Fitting a nanobody to a phage repressor homolog

A tryptophan on a helix offers a broad aromatic face and a ring NH that can donate a hydrogen bond. One such residue marks the site studied here, on the Halobacterium salinarum homolog of the phage PhiH1 repressor protein (possibly a single domain of it).

Target: MVREHSAWLRALDERLLEHLHEAGESNPMLMAEHPRFEEVGISSGQIRERCLQLADAGLAGMTGKGWFDVTTWGQQYLDVKVDSRHQPRRVL

Starting nanobody: QVQLQESGGGLVQAGGSLRLSCAASGTGFRILIGGWYRQAPGKEREFVAAITRDGLPFYADSVKGRFTISRDNAKNTVYLQMNSLKPEDTAVYYCAVLARYLTTGITKEYWGQGTQVTVSS

This is the structural model for those sequences.
């Protein structure tokens, strides 16, 4: 089920971007202990790997050593995913 | 450190073309994503187009087929070719760039001052 595995990774990426948008910059150790991620049992190491991939894609930004925040492009990505429910788009 | 210089805006008749350029000055960085947003009077700023590090383009539905985004990494420049322009394309166009600094890996977002595009009927 390759498509289901990819969908799970995409859901985790979206959850990470949403968290960074709501909480501001953070790091993988703090995120792993946050209820949003603790309930799914994701390790800080896996969070770090996904954050680094998101940063390489430009959807997250490395704001300091081991710290990440969502970028304008990451926010645009989230807005497209949410827009299907007729929510207003935020001006960038 | 990074400064964006936009050019290529102006007045054009409907059906015409313009090419916008956004040159990023400075050293020690690379552009991860470059793109364009626009804002017409009384409207919210909206996404127009973006291009990734690997050259993969993305477009707003309203400009697909008419606009082409490209980049020249040697010049740290992003281009927007706008064809078949319509009066509805009239807006201030803003270049936006996500830069990654090579030595630290830190990223920063930079925005141009905007360039006016006016399409007359």
């Amino acid at each position: 089920m390759v498509r289901e595995h990819s969908a799970w990774l995409r859901a985790l990426d979206e959850r990470l971007l949403e968290h960074l948008h709501e909480a501001g910059e953070s790091n993988p150790m703090l995120m792993a202990e946050h209820p949003r991620f603790e309930e799914v049992g994701i390790s800080s190491g896996q969070i770090r790997e996904r954050c680094l991939q998101l940063a390489d894609a430009g959807l997250a930004g490395m704001t300091g050593k081991g710290w990440f925040d969502v970028t304008t492009w990451g926010q645009q990505y989230l807005d497209v995913k949410v827009d299907s429910r007729h929510q207003p788009r935020r001006v960038l | 450190q990074v400064q964006l210089q936009e050019s290529g805006g102006g007045l054009v008749q409907a059906g015409g073309s313009l090419r916008l350029s956004c040159a990023a000055s400075g050293t020690g960085f690379r552009i991860l994503i470059g793109g364009w947003y626009r804002q017409a009077p009384g409207k919210e700023r909206e996404f127009v187009a973006a291009i990734t590090r690997d050259g993969l383009p993305f477009y707003a539905d309203s400009v697909k087929g008419r606009f082409t985004i490209s980049r020249d990494n040697a010049k740290n420049t992003v281009y927007l070719q706008m064809n078949s322009l319509k009066p509805e394309d009239t807006a201030v166009y803003y270049c936006a760039v996500l830069a990654r600094y090579l030595t630290t890996g830190i990223t920063k977002e930079y925005w141009g001052q905007g360039t006016q595009v006016t399409v007359s009927s």

All structures and binding effects here come from calculation, with none tested by experiment. Numbering is sequential along each chain rather than by an antibody scheme. Mutations are always in the nanobody, and each mutant is compared with the template, the best design so far.

At the start, the nanobody's I33, A96 and L98 rest on that tryptophan, target W73. Its R53 and R100 form salt bridges with target D56, and T107 hydrogen-bonds to the backbone of target M62.

Q: A50 in CDR2 grazes target W73, while E109 in CDR3 lies against target T71 and T72 and hydrogen-bonds to the latter. What does A50V/E109Y do?

A: Predicted affinity decreases, and the template stays. No reliable pose emerges. Valine may crowd the tryptophan, or tyrosine may fail to replace the glutamate's hydrogen bonds.

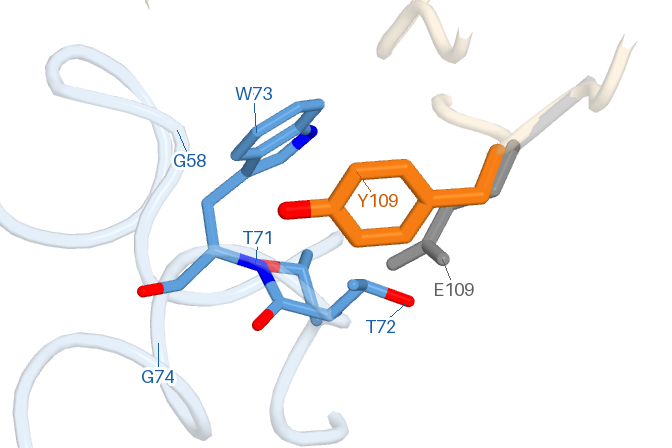
E109Y laid onto the template's pose near target T71, T72 and W73, with the old side chain gray, the new one orange and target residues blue. Only one of the repeated predictions is pictured each time, with dashes for its possible hydrogen bonds; the discussion ignores those that don't recur across predictions.

Q: L32 in CDR1 brushes target A55 and D56, and D54 in CDR2 has no lasting contact. How does L32A/D54N fare?

A: Predicted affinity increases greatly, making this the template. A32 lightly touches target D56, A57 and G58, and N54 grazes target A57. The pose shifts: R30 pairs with target D56, F47 reaches target V80 and T52 meets target A57, while T107 loses its bonds to target M62. Removing a negative charge near the target's aspartate may help, though this pair alone cannot assign credit.

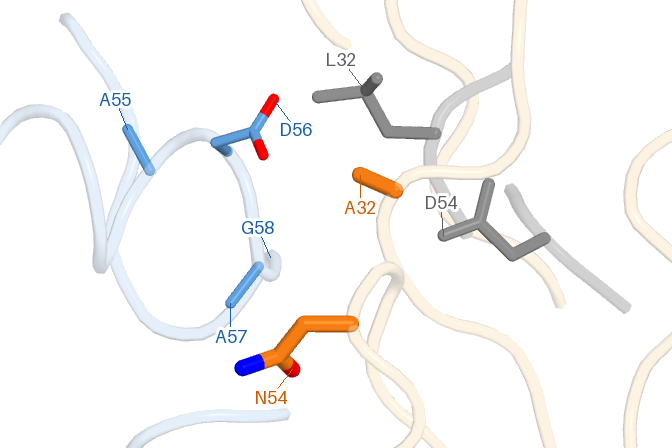
L32A/D54N beside target A55, D56, A57 and G58.

Q: G35 in CDR1 just reaches target W73. What happens with G35A?

A: It is predicted to destabilize the complex and is dropped. The new methyl sits against target W73, and Y37 gains a hydrogen bond to that residue, but A50 loses its hold there. Even a methyl may disturb how the ring is seated.

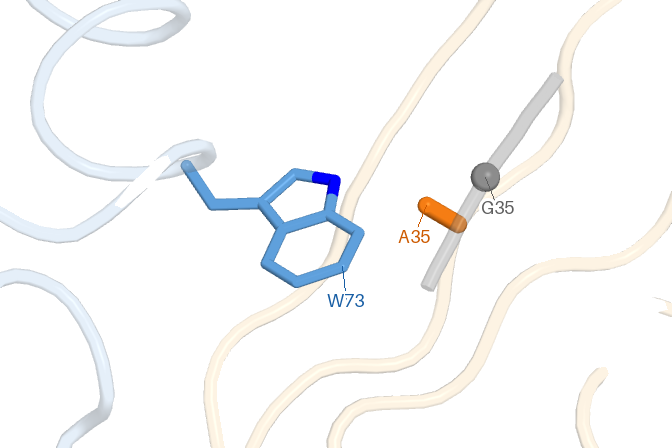
G35A next to target W73.

Q: I33 in CDR1 presses on target G58 and W73, and Y59 in CDR2 skims target V80. What comes of I33R/Y59F?

A: Predicted affinity decreases sharply, so the template stands. The mutant finds no dependable pose. A charge in a nonpolar contact is the likelier cause, although the lost hydroxyl is not tested separately.

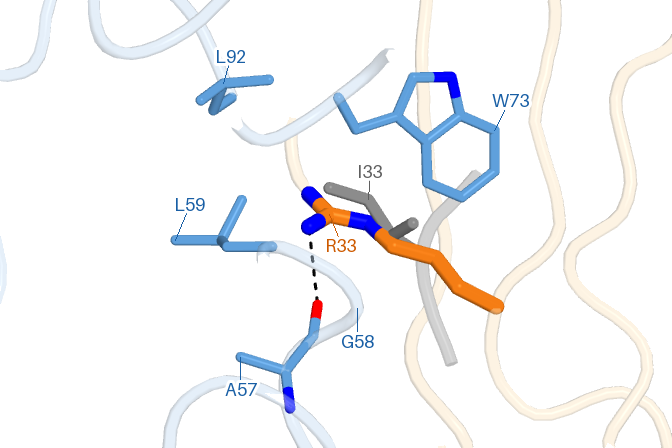
I33R near target G58, L59 and W73.

Q: A50 now rests on target W73, while P57 in CDR2 makes no stable contact. What is the effect of A50Q/P57F?

A: The pair is predicted to destabilize the complex severely and is discarded. Its placement is uncertain. Like valine earlier, glutamine may be too large for position 50, but both come with a second mutation.

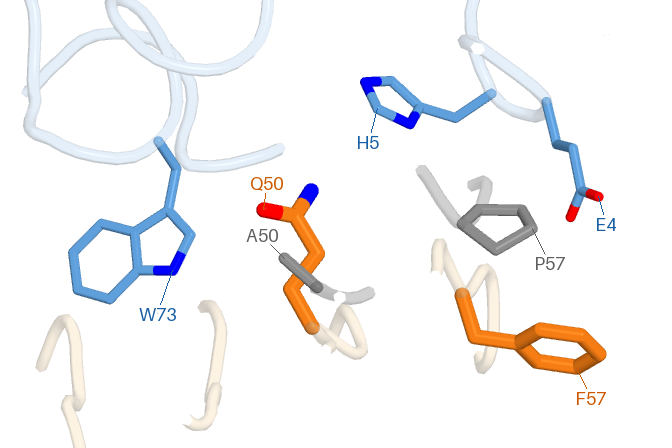
A50Q/P57F with target E4, H5 and W73.

Q: I33 and CDR3's L98 both lie against target G58 and W73. How does I33F/L98E compare?

A: There is a large decrease in predicted affinity, and the template is kept. No convincing pose forms. Phenylalanine may overfill the space, and glutamate would bring a charge onto a nonpolar surface.

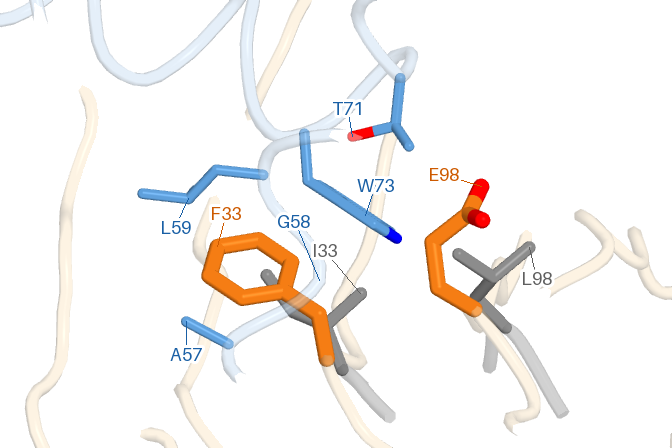
I33F/L98E around target G58 and W73.

Q: I33 contacts target G58 and W73, G35 grazes that tryptophan, and F58 in CDR2 spans target L59, Q76, Y77 and V80. What does I33L/G35R/F58L do?

A: Predicted affinity decreases steeply, and none is retained. With no trustworthy pose, the cause is open. Arginine seems hard to fit where alanine is already unfavorable, and leucine covers less surface than phenylalanine.

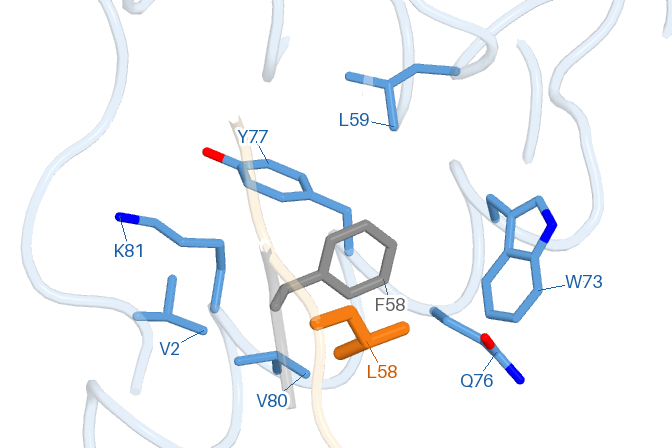
F58L among target L59, Q76, Y77 and V80.

Q: F58 covers that same patch, and R100 in CDR3 now only brushes target A55 and D56. What follows from F58Q/R100K?

A: The mutant is predicted to destabilize the complex and is set aside. Q58 has no lasting contact, and K100 just reaches target D56. The pose moves, restoring T107's bonds to target M62 but pulling Y37 and A50 off target W73 and F47 off target V80. The aromatic ring probably helps anchor the template's pose.

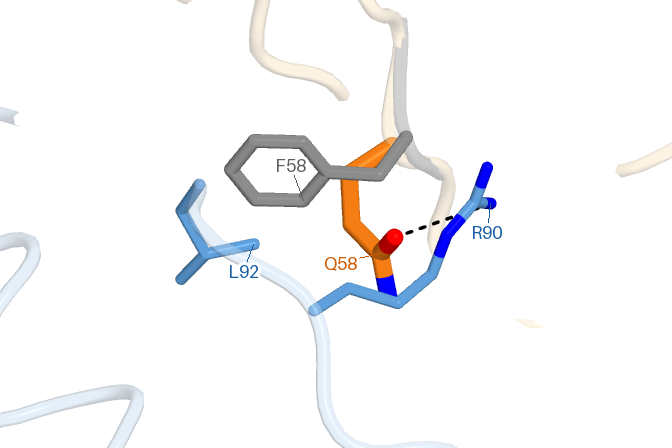
F58Q, with the old binder laid onto the new pose, near target R90 and L92.

Q: A32 lightly touches target D56, A57 and G58, and N54 grazes target A57. What about A32K/N54E?

A: Predicted affinity decreases by a wide margin, leaving the template unchanged. K32 lies against target D56 and hydrogen-bonds to its backbone, but R30 loses its salt bridge there, and E54 makes no steady contact. Lysine may displace the arginine, and a negative charge at 54 may again be unwelcome.

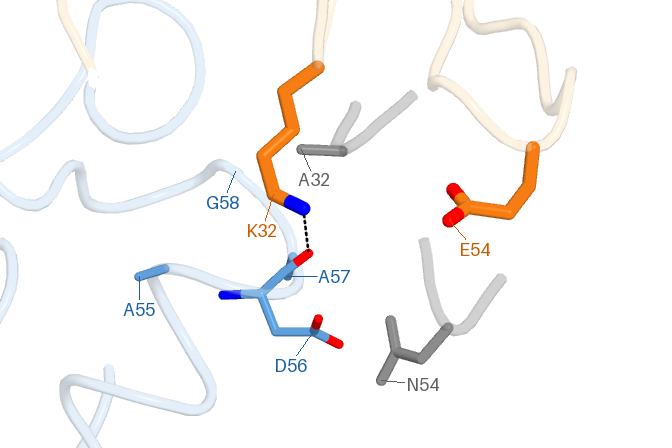
A32K/N54E beside target A55, D56, A57 and G58.

Q: Starting from the same light contacts of A32, what does A32L do?

A: Predicted affinity increases, and this becomes the template. Leucine settles on target G58, where the absence of a side chain probably leaves room for it. Because this restores the original residue, only D54N separates the design from the start, so that mutation earns the credit for the earlier gain.

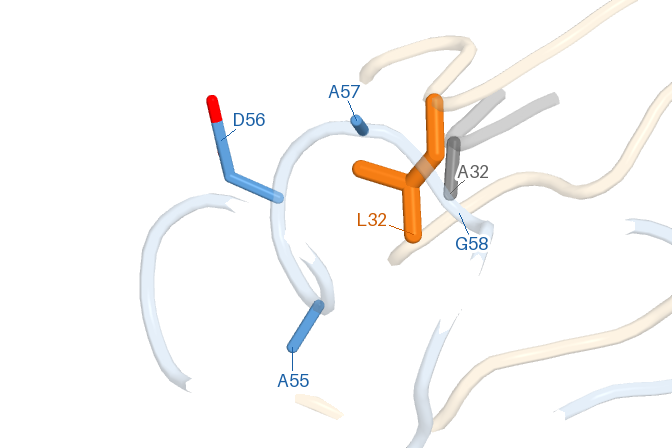
A32L near target D56, A57 and G58.

Q: G35 skims target W73, A96 in CDR3 rests on it, and N54 now lacks a steady contact. How does G35Y/N54I/A96L fare?

A: It is predicted to destabilize the complex greatly and is rejected. No pose is well defined. Two bulky side chains plausibly fill the space the tryptophan needs, while the isoleucine's role is unknown.

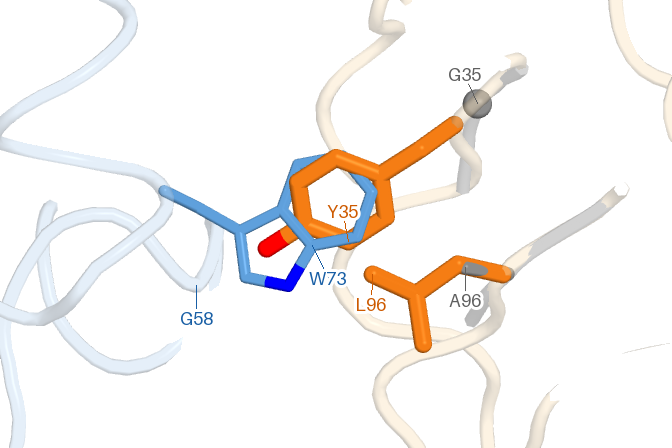
G35Y/A96L laid onto the template's pose by target G58 and W73.

Q: I33 lies on target G58 and W73, while R100 now bonds to the backbone of target A55 and pairs with target D56. What results from I33M/R100Y?

A: Predicted affinity decreases markedly, so the template holds. The mutant has no reliable placement. Tyrosine cannot form the salt bridge, and flexible methionine may fit less snugly than isoleucine.

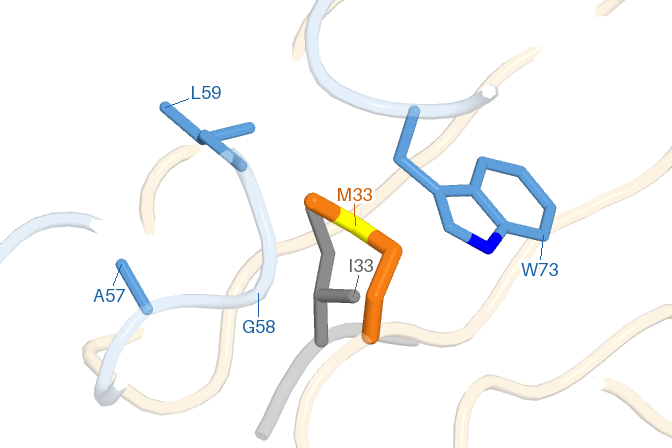
I33M near target A57, G58, L59 and W73.

Q: R30 in CDR1 now only brushes target D56, and L32 rests on target G58. What does R30A/L32T do?

A: The pair is predicted to destabilize the complex and is not kept. A30 has no stable contact, and T32 merely skims target A55 through G58. Threonine, like alanine, may be too short to replace leucine, and losing a positive charge could also matter.

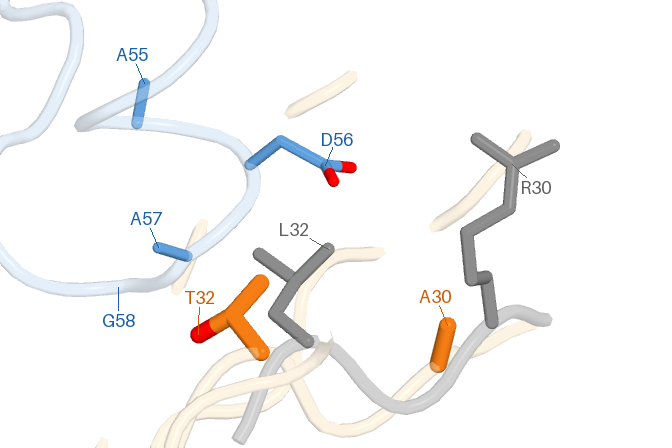
R30A/L32T beside target A55, D56, A57 and G58.

Q: G28 in CDR1 has no lasting contact with the target. What is the effect of G28S?

A: Predicted affinity is essentially unchanged, and glycine stays. Serine makes no steady contact either, as suits a position away from the interface.

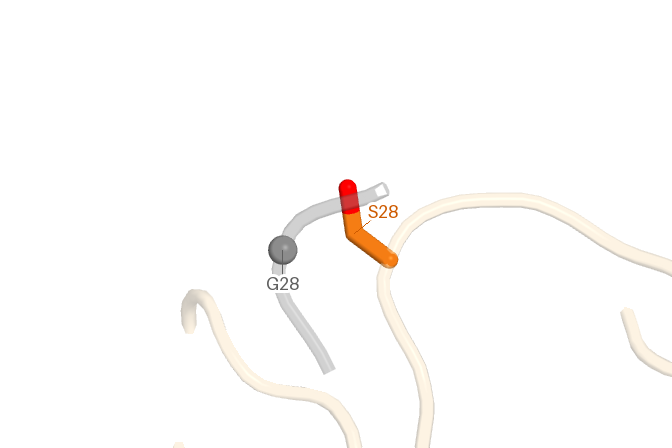
G28S, with no target residue close enough to draw.

Q: P57 and CDR3's A99 lack steady contacts, while E109 now hydrogen-bonds to target W73. How does P57A/A99V/E109D compare?

A: It is predicted to stabilize the complex, and all three enter the template. D109 keeps the hydrogen bond, the nanobody's A57 grazes target K81, and V99 stays out of contact. These small differences do not explain the gain or single out a mutation.

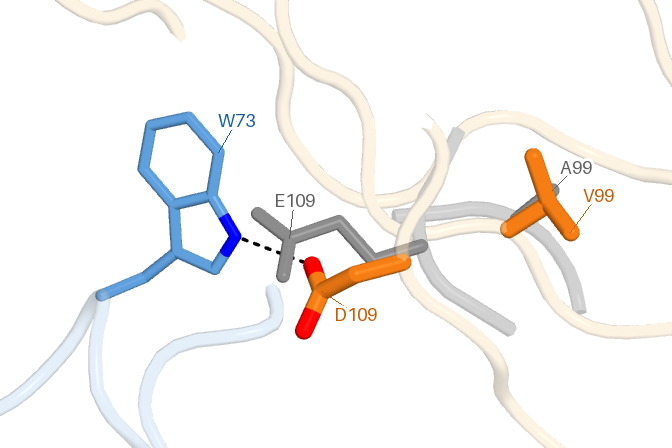
E109D/A99V with target W73.

Q: L32 sits on target G58, L98 on target G58 and W73, and Y59 skims target V80. What comes of L32Y/Y59I/L98T?

A: A large decrease in predicted affinity leaves the template in place. No credible pose appears. Threonine may cover the tryptophan poorly, or tyrosine may crowd position 32.

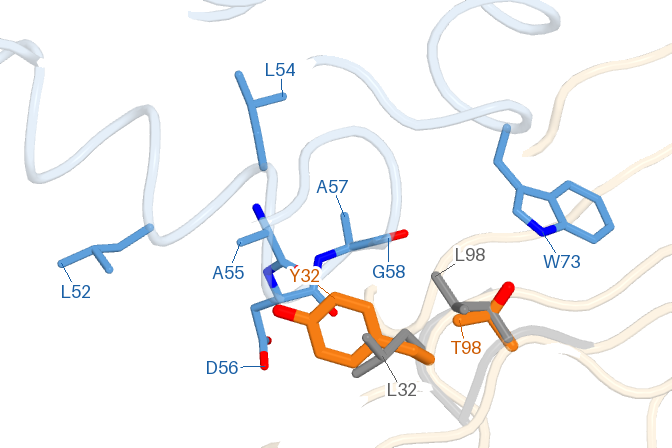
L32Y/L98T laid onto the template's pose near target D56, G58 and W73.

Q: V97 in CDR3 makes only glancing contact with target W73. What happens with V97M?

A: Predicted affinity stays about level, and valine is retained. Methionine touches the tryptophan just as lightly, suggesting that this side chain points away from it.

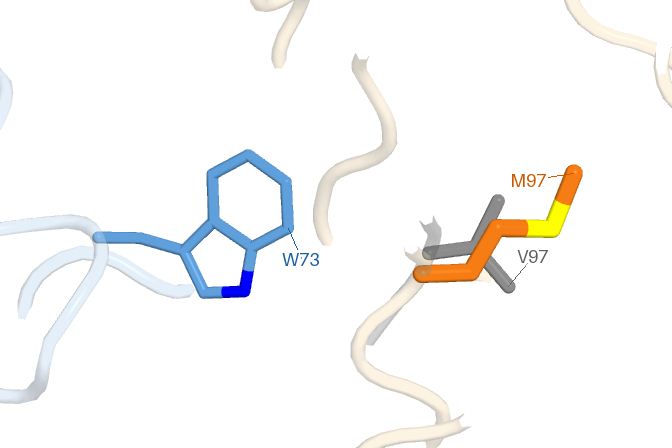
V97M near target W73.

Q: G34 in CDR1 grazes target W73, T52 in CDR2 rests on target A57, and L98 contacts target G58 and W73. What does G34L/T52W/L98V do?

A: The trio is predicted to destabilize the complex strongly and is dropped. Its pose is unresolved. Added bulk at 34 or 52, or shorter reach at 98, could each be responsible.

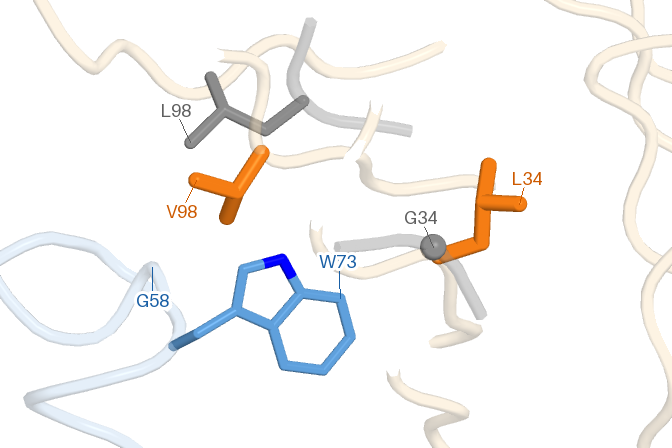
L98V/G34L by target G58 and W73.

The best design overall carries D54N/P57A/A99V/E109D. It has a confidently modelled interface and far higher predicted affinity than the start.

Final nanobody: QVQLQESGGGLVQAGGSLRLSCAASGTGFRILIGGWYRQAPGKEREFVAAITRNGLAFYADSVKGRFTISRDNAKNTVYLQMNSLKPEDTAVYYCAVLVRYLTTGITKDYWGQGTQVTVSS

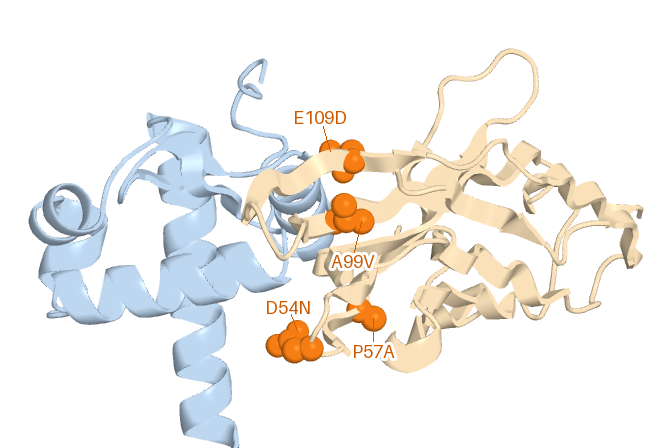
The whole final complex, with the target pale blue, the nanobody pale orange and side chains that differ from the start as orange spheres.

The predictions favor a close, mostly nonpolar cradle for target W73, built from the nanobody's I33, Y37, A50, A96 and L98, with a hydrogen bond from D109. They favor leucine at 32 over target G58, and the aromatic F58 across target L59, Q76, Y77 and V80, flanked by F47 and L56. Target D56 is met by the positive charges of R53 and R100, and neutral asparagine is preferred to aspartate at nanobody position 54.

They disfavor an acidic residue at 54, a shorter side chain at 32, and added bulk at 35, even a methyl. Every mutant that alters I33, A50, A96 or L98 also lowers predicted affinity, so crowding or charging the cradle looks risky, though each of those mutants carries other mutations too.